# Nanobody design against Pcc1

The target is the archaeal protein Pcc1, annotated as a transcription factor. Its site combines a loop, the start of the following helix, and the end of the C-terminal helix.

Target sequence: MMCLEADERKGIAELKLSKAFYPPKIINNAIKQFKGVKITKKEANGYFHITMKCENSSAEKLALEFCNYVLASMKTSLI

Starting nanobody (VHH): EVQLVESGGGLVQAGGSLRLSCVASGILISKTMLAWYRQPPGNERDWVATILKDDTNYADSVKGRFTVSRDNAKNTLYLQMNSLEPEDTATYYCWDIIRQIWGQGTLVTVSS

This is the structural model for those sequences.
Amino acid sequence: MMCLEADERKGIAELKLSKAFYPPKIINNAIKQFKGVKITKKEANGYFHITMKCENSSAEKLALEFCNYVLASMKTSLI
Amino acid sequence: EVQLVESGGGLVQAGGSLRLSCVASGILISKTMLAWYRQPPGNERDWVATILKDDTNYADSVKGRFTVSRDNAKNTLYLQMNSLEPEDTATYYCWDIIRQIWGQGTLVTVSS
Repeated sequence: MMCLEADERKGIAELKLSKAFYPPKIINNAIKQFKGVKITKKEANGYFHITMKCENSSAEKLALEFCNYVLASMKTSLI
Repeated sequence: EVQLVESGGGLVQAGGSLRLSCVASGILISKTMLAWYRQPPGNERDWVATILKDDTNYADSVKGRFTVSRDNAKNTLYLQMNSLEPEDTATYYCWDIIRQIWGQGTLVTVSS
């Protein structure tokens, strides 16, 4: 459902999130909440392709925080 | 004893429309994550659409032609299929993502 690749030397993380599982409005809201990180989103081949550029923080750590925010938002929607 | 039962399939001419229904019992459809899948003859099941509350997404091949919706009072999930093409011919399944429960399927045949 999800793949994460990070290049800490470039401060770049890339996420691949399945469109069948991850709701688009939840993704868009998560992007809005992450300030200080340049995030781009593309849709291709049944996935959201999310690129995060980070200057002052671990790219992998920020990408994992983003994923946790998305999952928490999905869980909240089921209550 | 959760059950999902699809209906509304049939034979339709290319360019036509059908509305599929998935009636749930043993669970409230408003409190789960639901999807439509389809299995073309001789092929694997393909994702069609997903809904969580009012948050919906569609496979590229059906976007703009298909619409998923729900009627919570009837505990029913719908798939409105417009501008049908022969490539849409498949058995359509309702899927509860959380409980991993499939319905029995309903056959849609689109003739040219």

Numbering is sequential along each chain, not by an antibody scheme. All structures and effects on binding are computed, from a model's assessment of the predicted interface, and none is measured. Each round edits the reference, meaning the best design so far.

## The Phe21 patch and neighbouring helix

In round 1, the predicted effect of I97W on affinity is highly detrimental. Ile97 in CDR3 rests against target Phe21, and the variant has no reliable pose. The larger ring may fit poorly among the starting side chains.

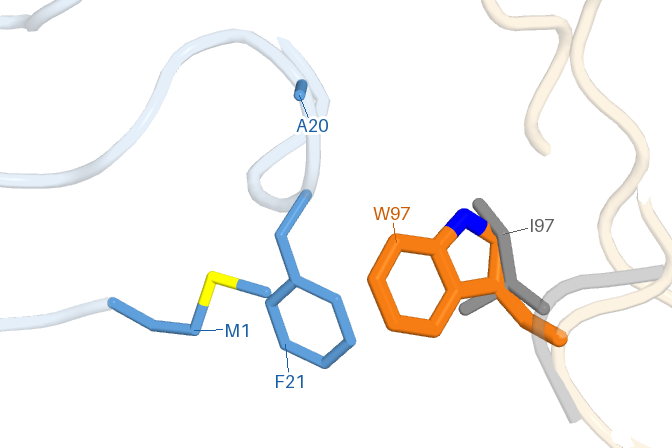
I97W overlaid on the reference pose, with the old side chain gray, the new one orange, and target Met1, Ala20 and Phe21 blue. The close-ups each come from a single predicted structure, whose polar contacts are dashed; some don't hold up in repeat predictions, and the text doesn't count them.

Round 2 tries T32A+D55Y+I98S on the target: a probable large impairment. Asp55 in CDR2 hydrogen-bonds to the backbone of target Lys25 and Ile26, while binder Ile98 contacts target Leu78 and binder Thr32 grazes it. A carboxylate suits the exposed amides at a helix start, so losing it may matter, though no edit is isolated.

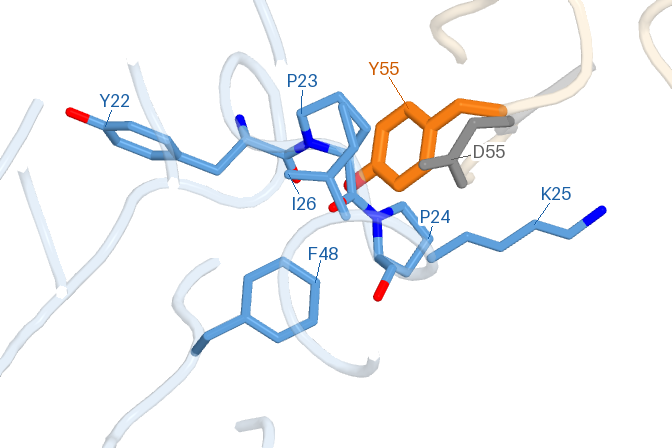
D55Y on the reference pose, with target Pro23, Pro24, Lys25 and Ile26.

Round 3 sets M33I against the reference: predicted binding is weaker. Met33 in CDR1 touches target Phe21, Pro23 and Met74. Shorter, branched isoleucine may cover less of this hydrophobic patch, but its placement is uncertain.

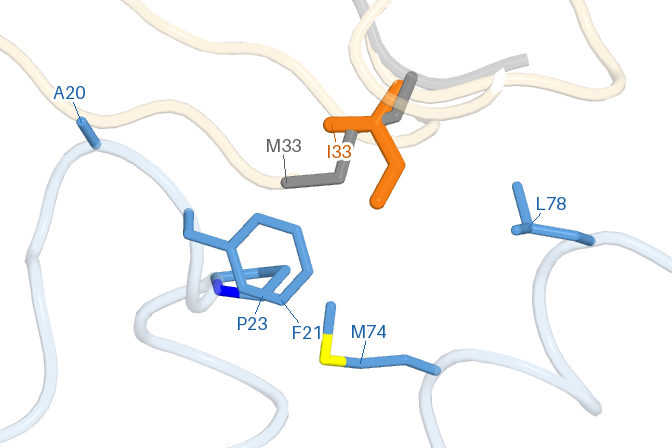
M33I with target Phe21, Pro23 and Met74.

Following T32N+D55R+T56I in round 4, predicted affinity falls sharply. Binder Thr32 and Thr56 only brush target Leu78 and Pro24, respectively. Arg55 is the likelier culprit, since it would bring positive charge to the helix start and target Lys25.

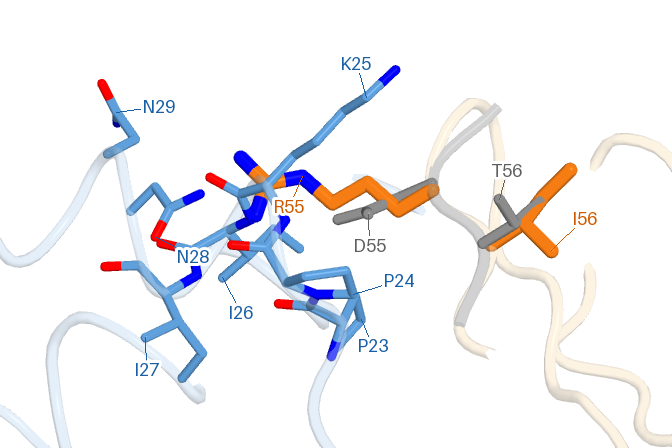
D55R+T56I on the reference pose, with target Pro23 through Asn29.

In round 5, the expected effect of M33I+N57G+I97Y is strongly detrimental. Binder positions 33 and 97 both face target Phe21, while Asn57 in CDR2 bonds to the backbone of target Lys19 and touches Pro24. Glycine removes that side chain and may loosen the binder locally, but the edits cannot be separated.

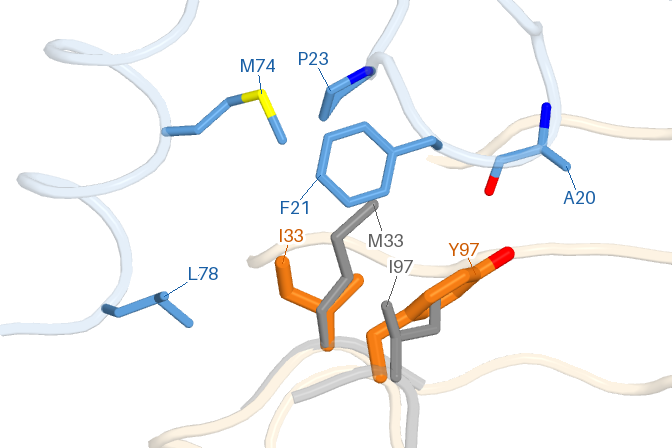
M33I+I97Y on the reference pose, with target Ala20, Phe21, Pro23 and Met74.

Round 6 brings M33I+I97W+I98V, a probable improvement that becomes the reference. Binder Ile33 keeps only target Phe21, and binder Val98 scarcely reaches target Leu78. Trp97, however, spreads over target Met1, Ala20 and Phe21 and hydrogen-bonds to the Ala20 backbone. Elsewhere, binder Lys53 gains a bond to the backbone of target Ser77, while binder Asp54 loses its backbone bond to target Lys25 and binder Asp60 its salt bridge with target Lys19.

M33I and I97W each fare worse alone, so their effects depend on their surroundings. Smaller side chains at 33 and 98 may make room for the indole.

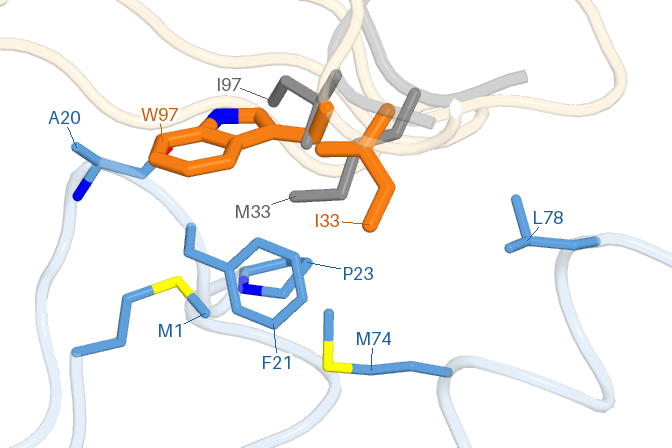
M33I+I97W with target Met1, Ala20, Phe21, Pro23 and Met74.

## The CDR2 face

In round 7, T50K is predicted to bind far more weakly than the new reference. Binder Thr50 sits against target Ala20 and hydrogen-bonds to its backbone. A long, charged lysine probably cannot stand in for a small hydroxyl group at such close range.

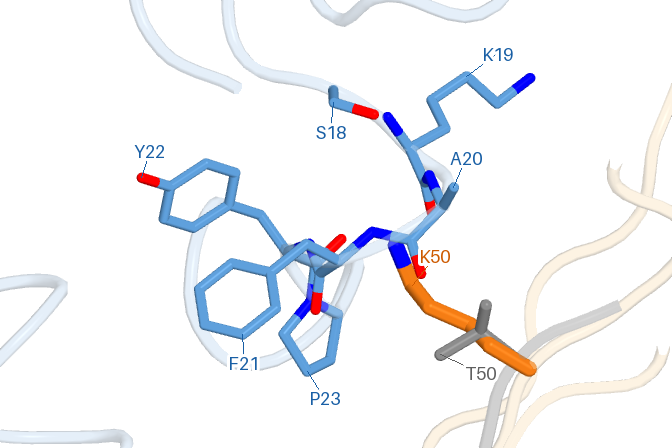
T50K on the reference pose, with target Ser18 through Pro23.

Modelled affinity drops steeply after Y58L in round 8. Binder Tyr58 makes only glancing contact with target Lys19, and the variant cannot be placed with confidence. The contacts do not explain a loss this large.

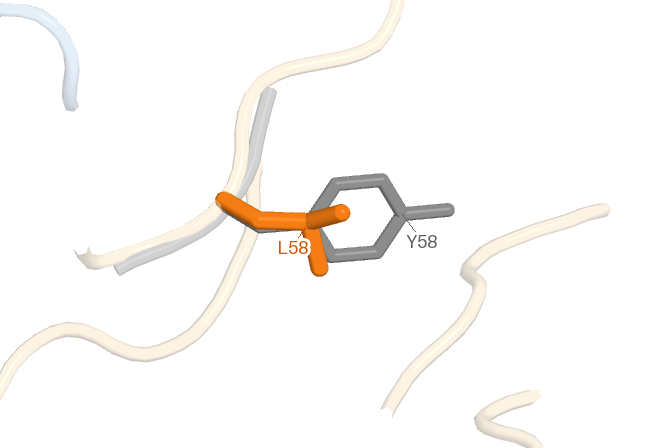
Y58L, with no target residue close enough to draw.

The computed effect of K53N+D55E+V98I in round 9 is very harmful. The edits alter binder Lys53 and Asp55, which bond to the target backbone at Ser77 and at Lys25 and Ile26, respectively. Glutamate keeps the charge but may overreach, and the restored Ile98 could crowd binder Trp97. Neither idea is tested alone.

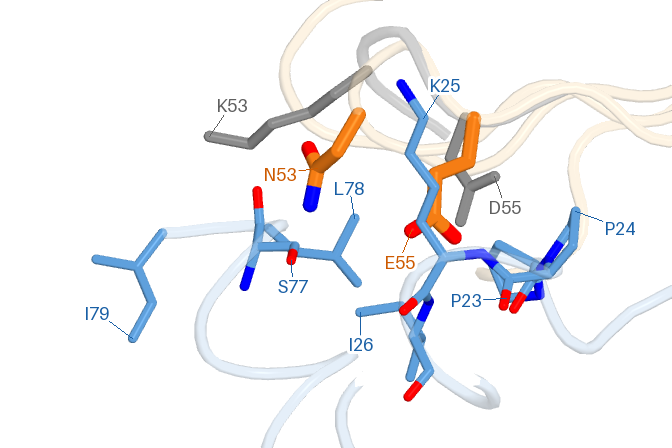
K53N+D55E on the reference pose, with target Lys25, Ile26 and Ser77.

Round 10 tests L52I on the target: a probable severe impairment. Binder Leu52 nestles among target Pro23, Ser77 and Leu78. Isoleucine has the same size and similar hydrophobicity, which suggests that the position of the branch matters.

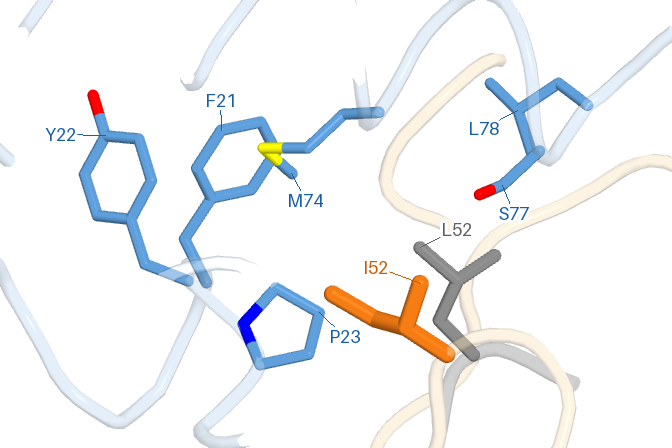
L52I on the reference pose, with target Pro23, Met74, Ser77 and Leu78.

## CDR1 and the target's C-terminus

Against the reference, S30R in round 11 is computed to be much weaker. Binder Ser30 lies at the rim, just skimming target Ser77. With no dependable pose for the variant, the cause is unclear.

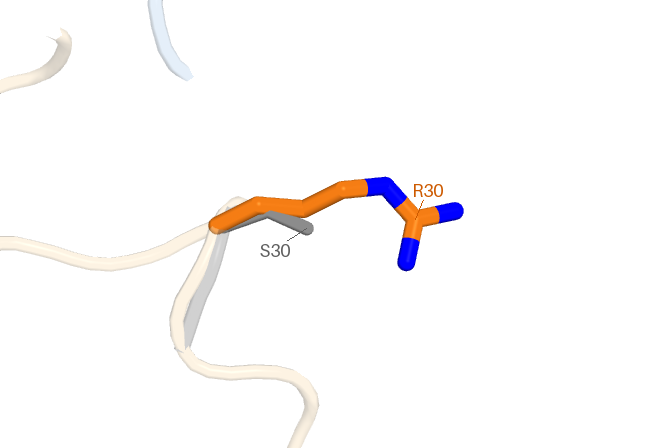
S30R on the reference pose, with no target residue near enough to show.

After S30I+I33V+L52E in round 12, expected affinity decreases greatly. Binder Ser30 is peripheral, but valine shortens the side chain facing target Phe21, and glutamate would put charge against target Pro23 and Leu78. Burying that charge is a plausible cost, although any of the edits may contribute.

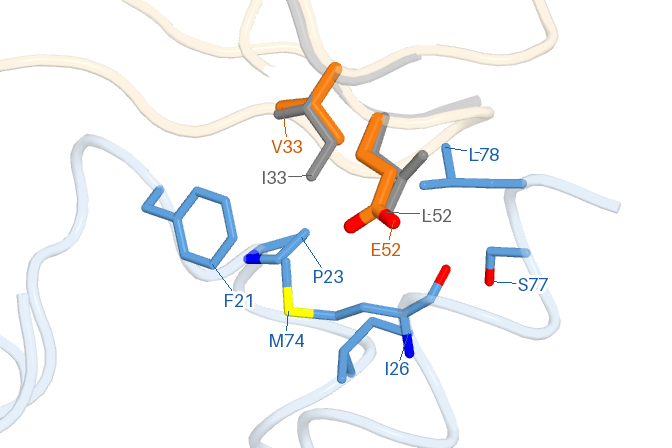
I33V+L52E on the reference pose, with target Phe21, Pro23, Ser77 and Leu78.

In round 13, S30Y+K31D+T32N has a strongly detrimental predicted effect. Binder Lys31 lies along the target's last residue, Ile79, and bonds to its backbone, whereas Ser30 and Thr32 hardly meet the target. Aspartate might lose that contact and repel the terminal carboxylate, though its share is unknown.

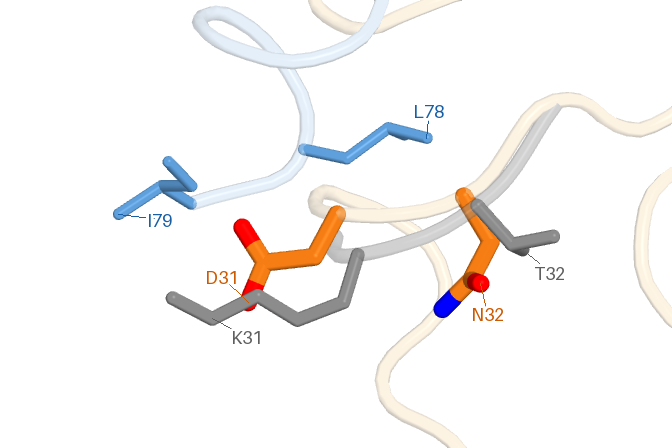
K31D+T32N on the reference pose, with target Leu78 and Ile79.

## Across the site, from Lys19 to Ile79

Round 14 introduces N57S, a probable improvement that is carried forward. In the reference, binder Asn57 touches target Lys19 and Pro24 but lacks the hydrogen bond it makes in the starting design. Ser57 keeps the Pro24 contact and regains the bond to the Lys19 backbone. Its shorter reach may suit the spacing that follows round 6.

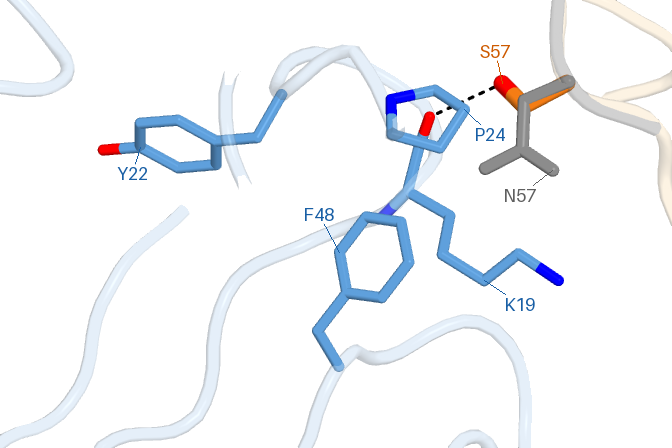
N57S with target Lys19, Tyr22, Pro24 and Phe48.

Compared with this reference, K31Q in round 15 is predicted to be far weaker. Binder Lys31 now leans on target Ile79 without a hydrogen bond. Glutamine is shorter and neutral, so reach or positive charge may count near the target's terminus.

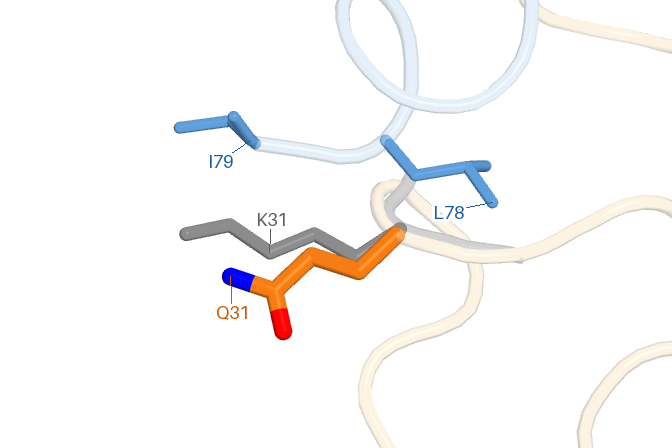
K31Q on the reference pose, with target Leu78 and Ile79.

Computed affinity declines heavily with L52R in round 16. Binder Leu52 now contacts target Pro23, Met74 and Leu78. This nonpolar surface probably offers little to offset burying a bulky, charged guanidinium group.

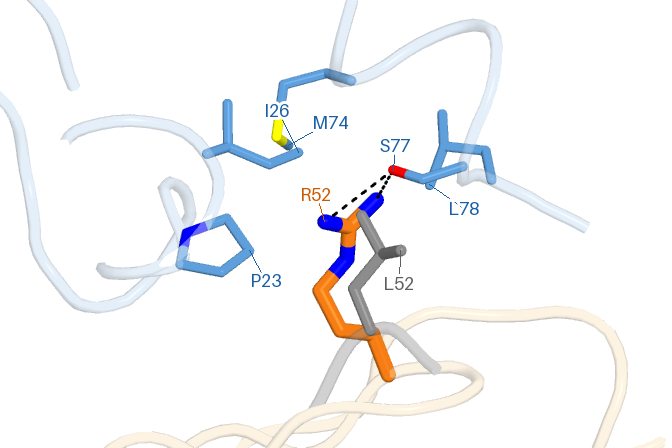
L52R with target Pro23, Ile26, Met74, Ser77 and Leu78.

In round 17, the modelled effect of I33E+D55N+Y58W is highly detrimental. Binder Glu33 would place charge beside target Phe21, Asn55 removes the charge facing the backbone of target Lys25 and Ile26, and Trp58 enlarges a residue that only grazes target Lys19. Each could contribute, and no trustworthy pose distinguishes them.

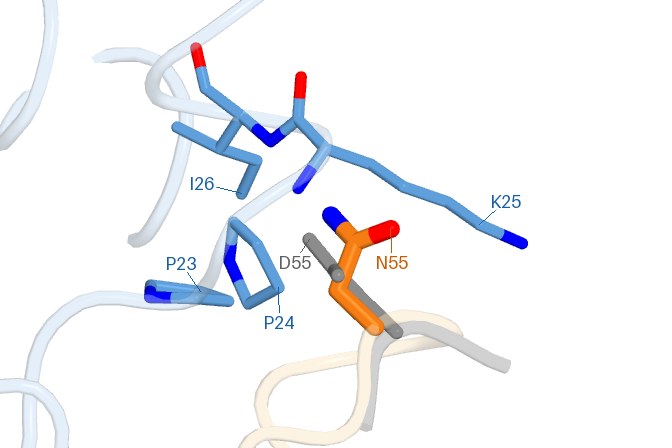
D55N on the reference pose, with target Pro23, Pro24, Lys25 and Ile26.

## The whole interface

The best design is that of round 14, M33I+N57S+I97W+I98V. It is predicted to bind far better than the start, with moderate confidence in its interface.

Final sequence: EVQLVESGGGLVQAGGSLRLSCVASGILISKTILAWYRQPPGNERDWVATILKDDTSYADSVKGRFTVSRDNAKNTLYLQMNSLEPEDTATYYCWDWVRQIWGQGTLVTVSS

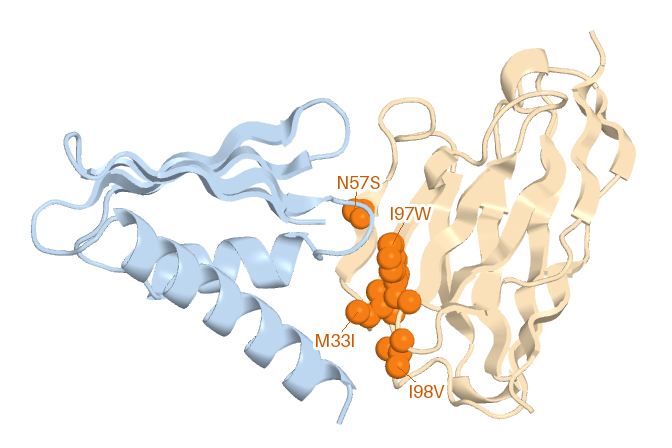
The final complex, with the target pale blue, the binder pale orange, and side chains that differ from the start as orange spheres.

The predictions favor a binder that combines closely fitted hydrophobic packing with hydrogen bonds to the target's backbone. Around target Phe21, they favor binder Trp97 in company with Ile33 and Val98. Against target Pro23, Met74 and Leu78, they prefer binder Leu52 even to isoleucine.

Short polar side chains suit the exposed backbone: binder Thr50 at target Ala20, binder Ser57 at target Lys19, and binder Asp55 at the helix start. Binder Lys31 and Lys53 meet the target's C-terminal end, while framework Trp47, never edited, covers target Lys19 and Ala20.

The predictions argue against charge at binder position 52, lysine at 50, replacing Lys31, and making M33I or I97W alone. Every replacement of binder Asp55 also fares poorly, though always alongside other edits. Even light contacts call for care, since S30R and Y58L each bring a large predicted loss.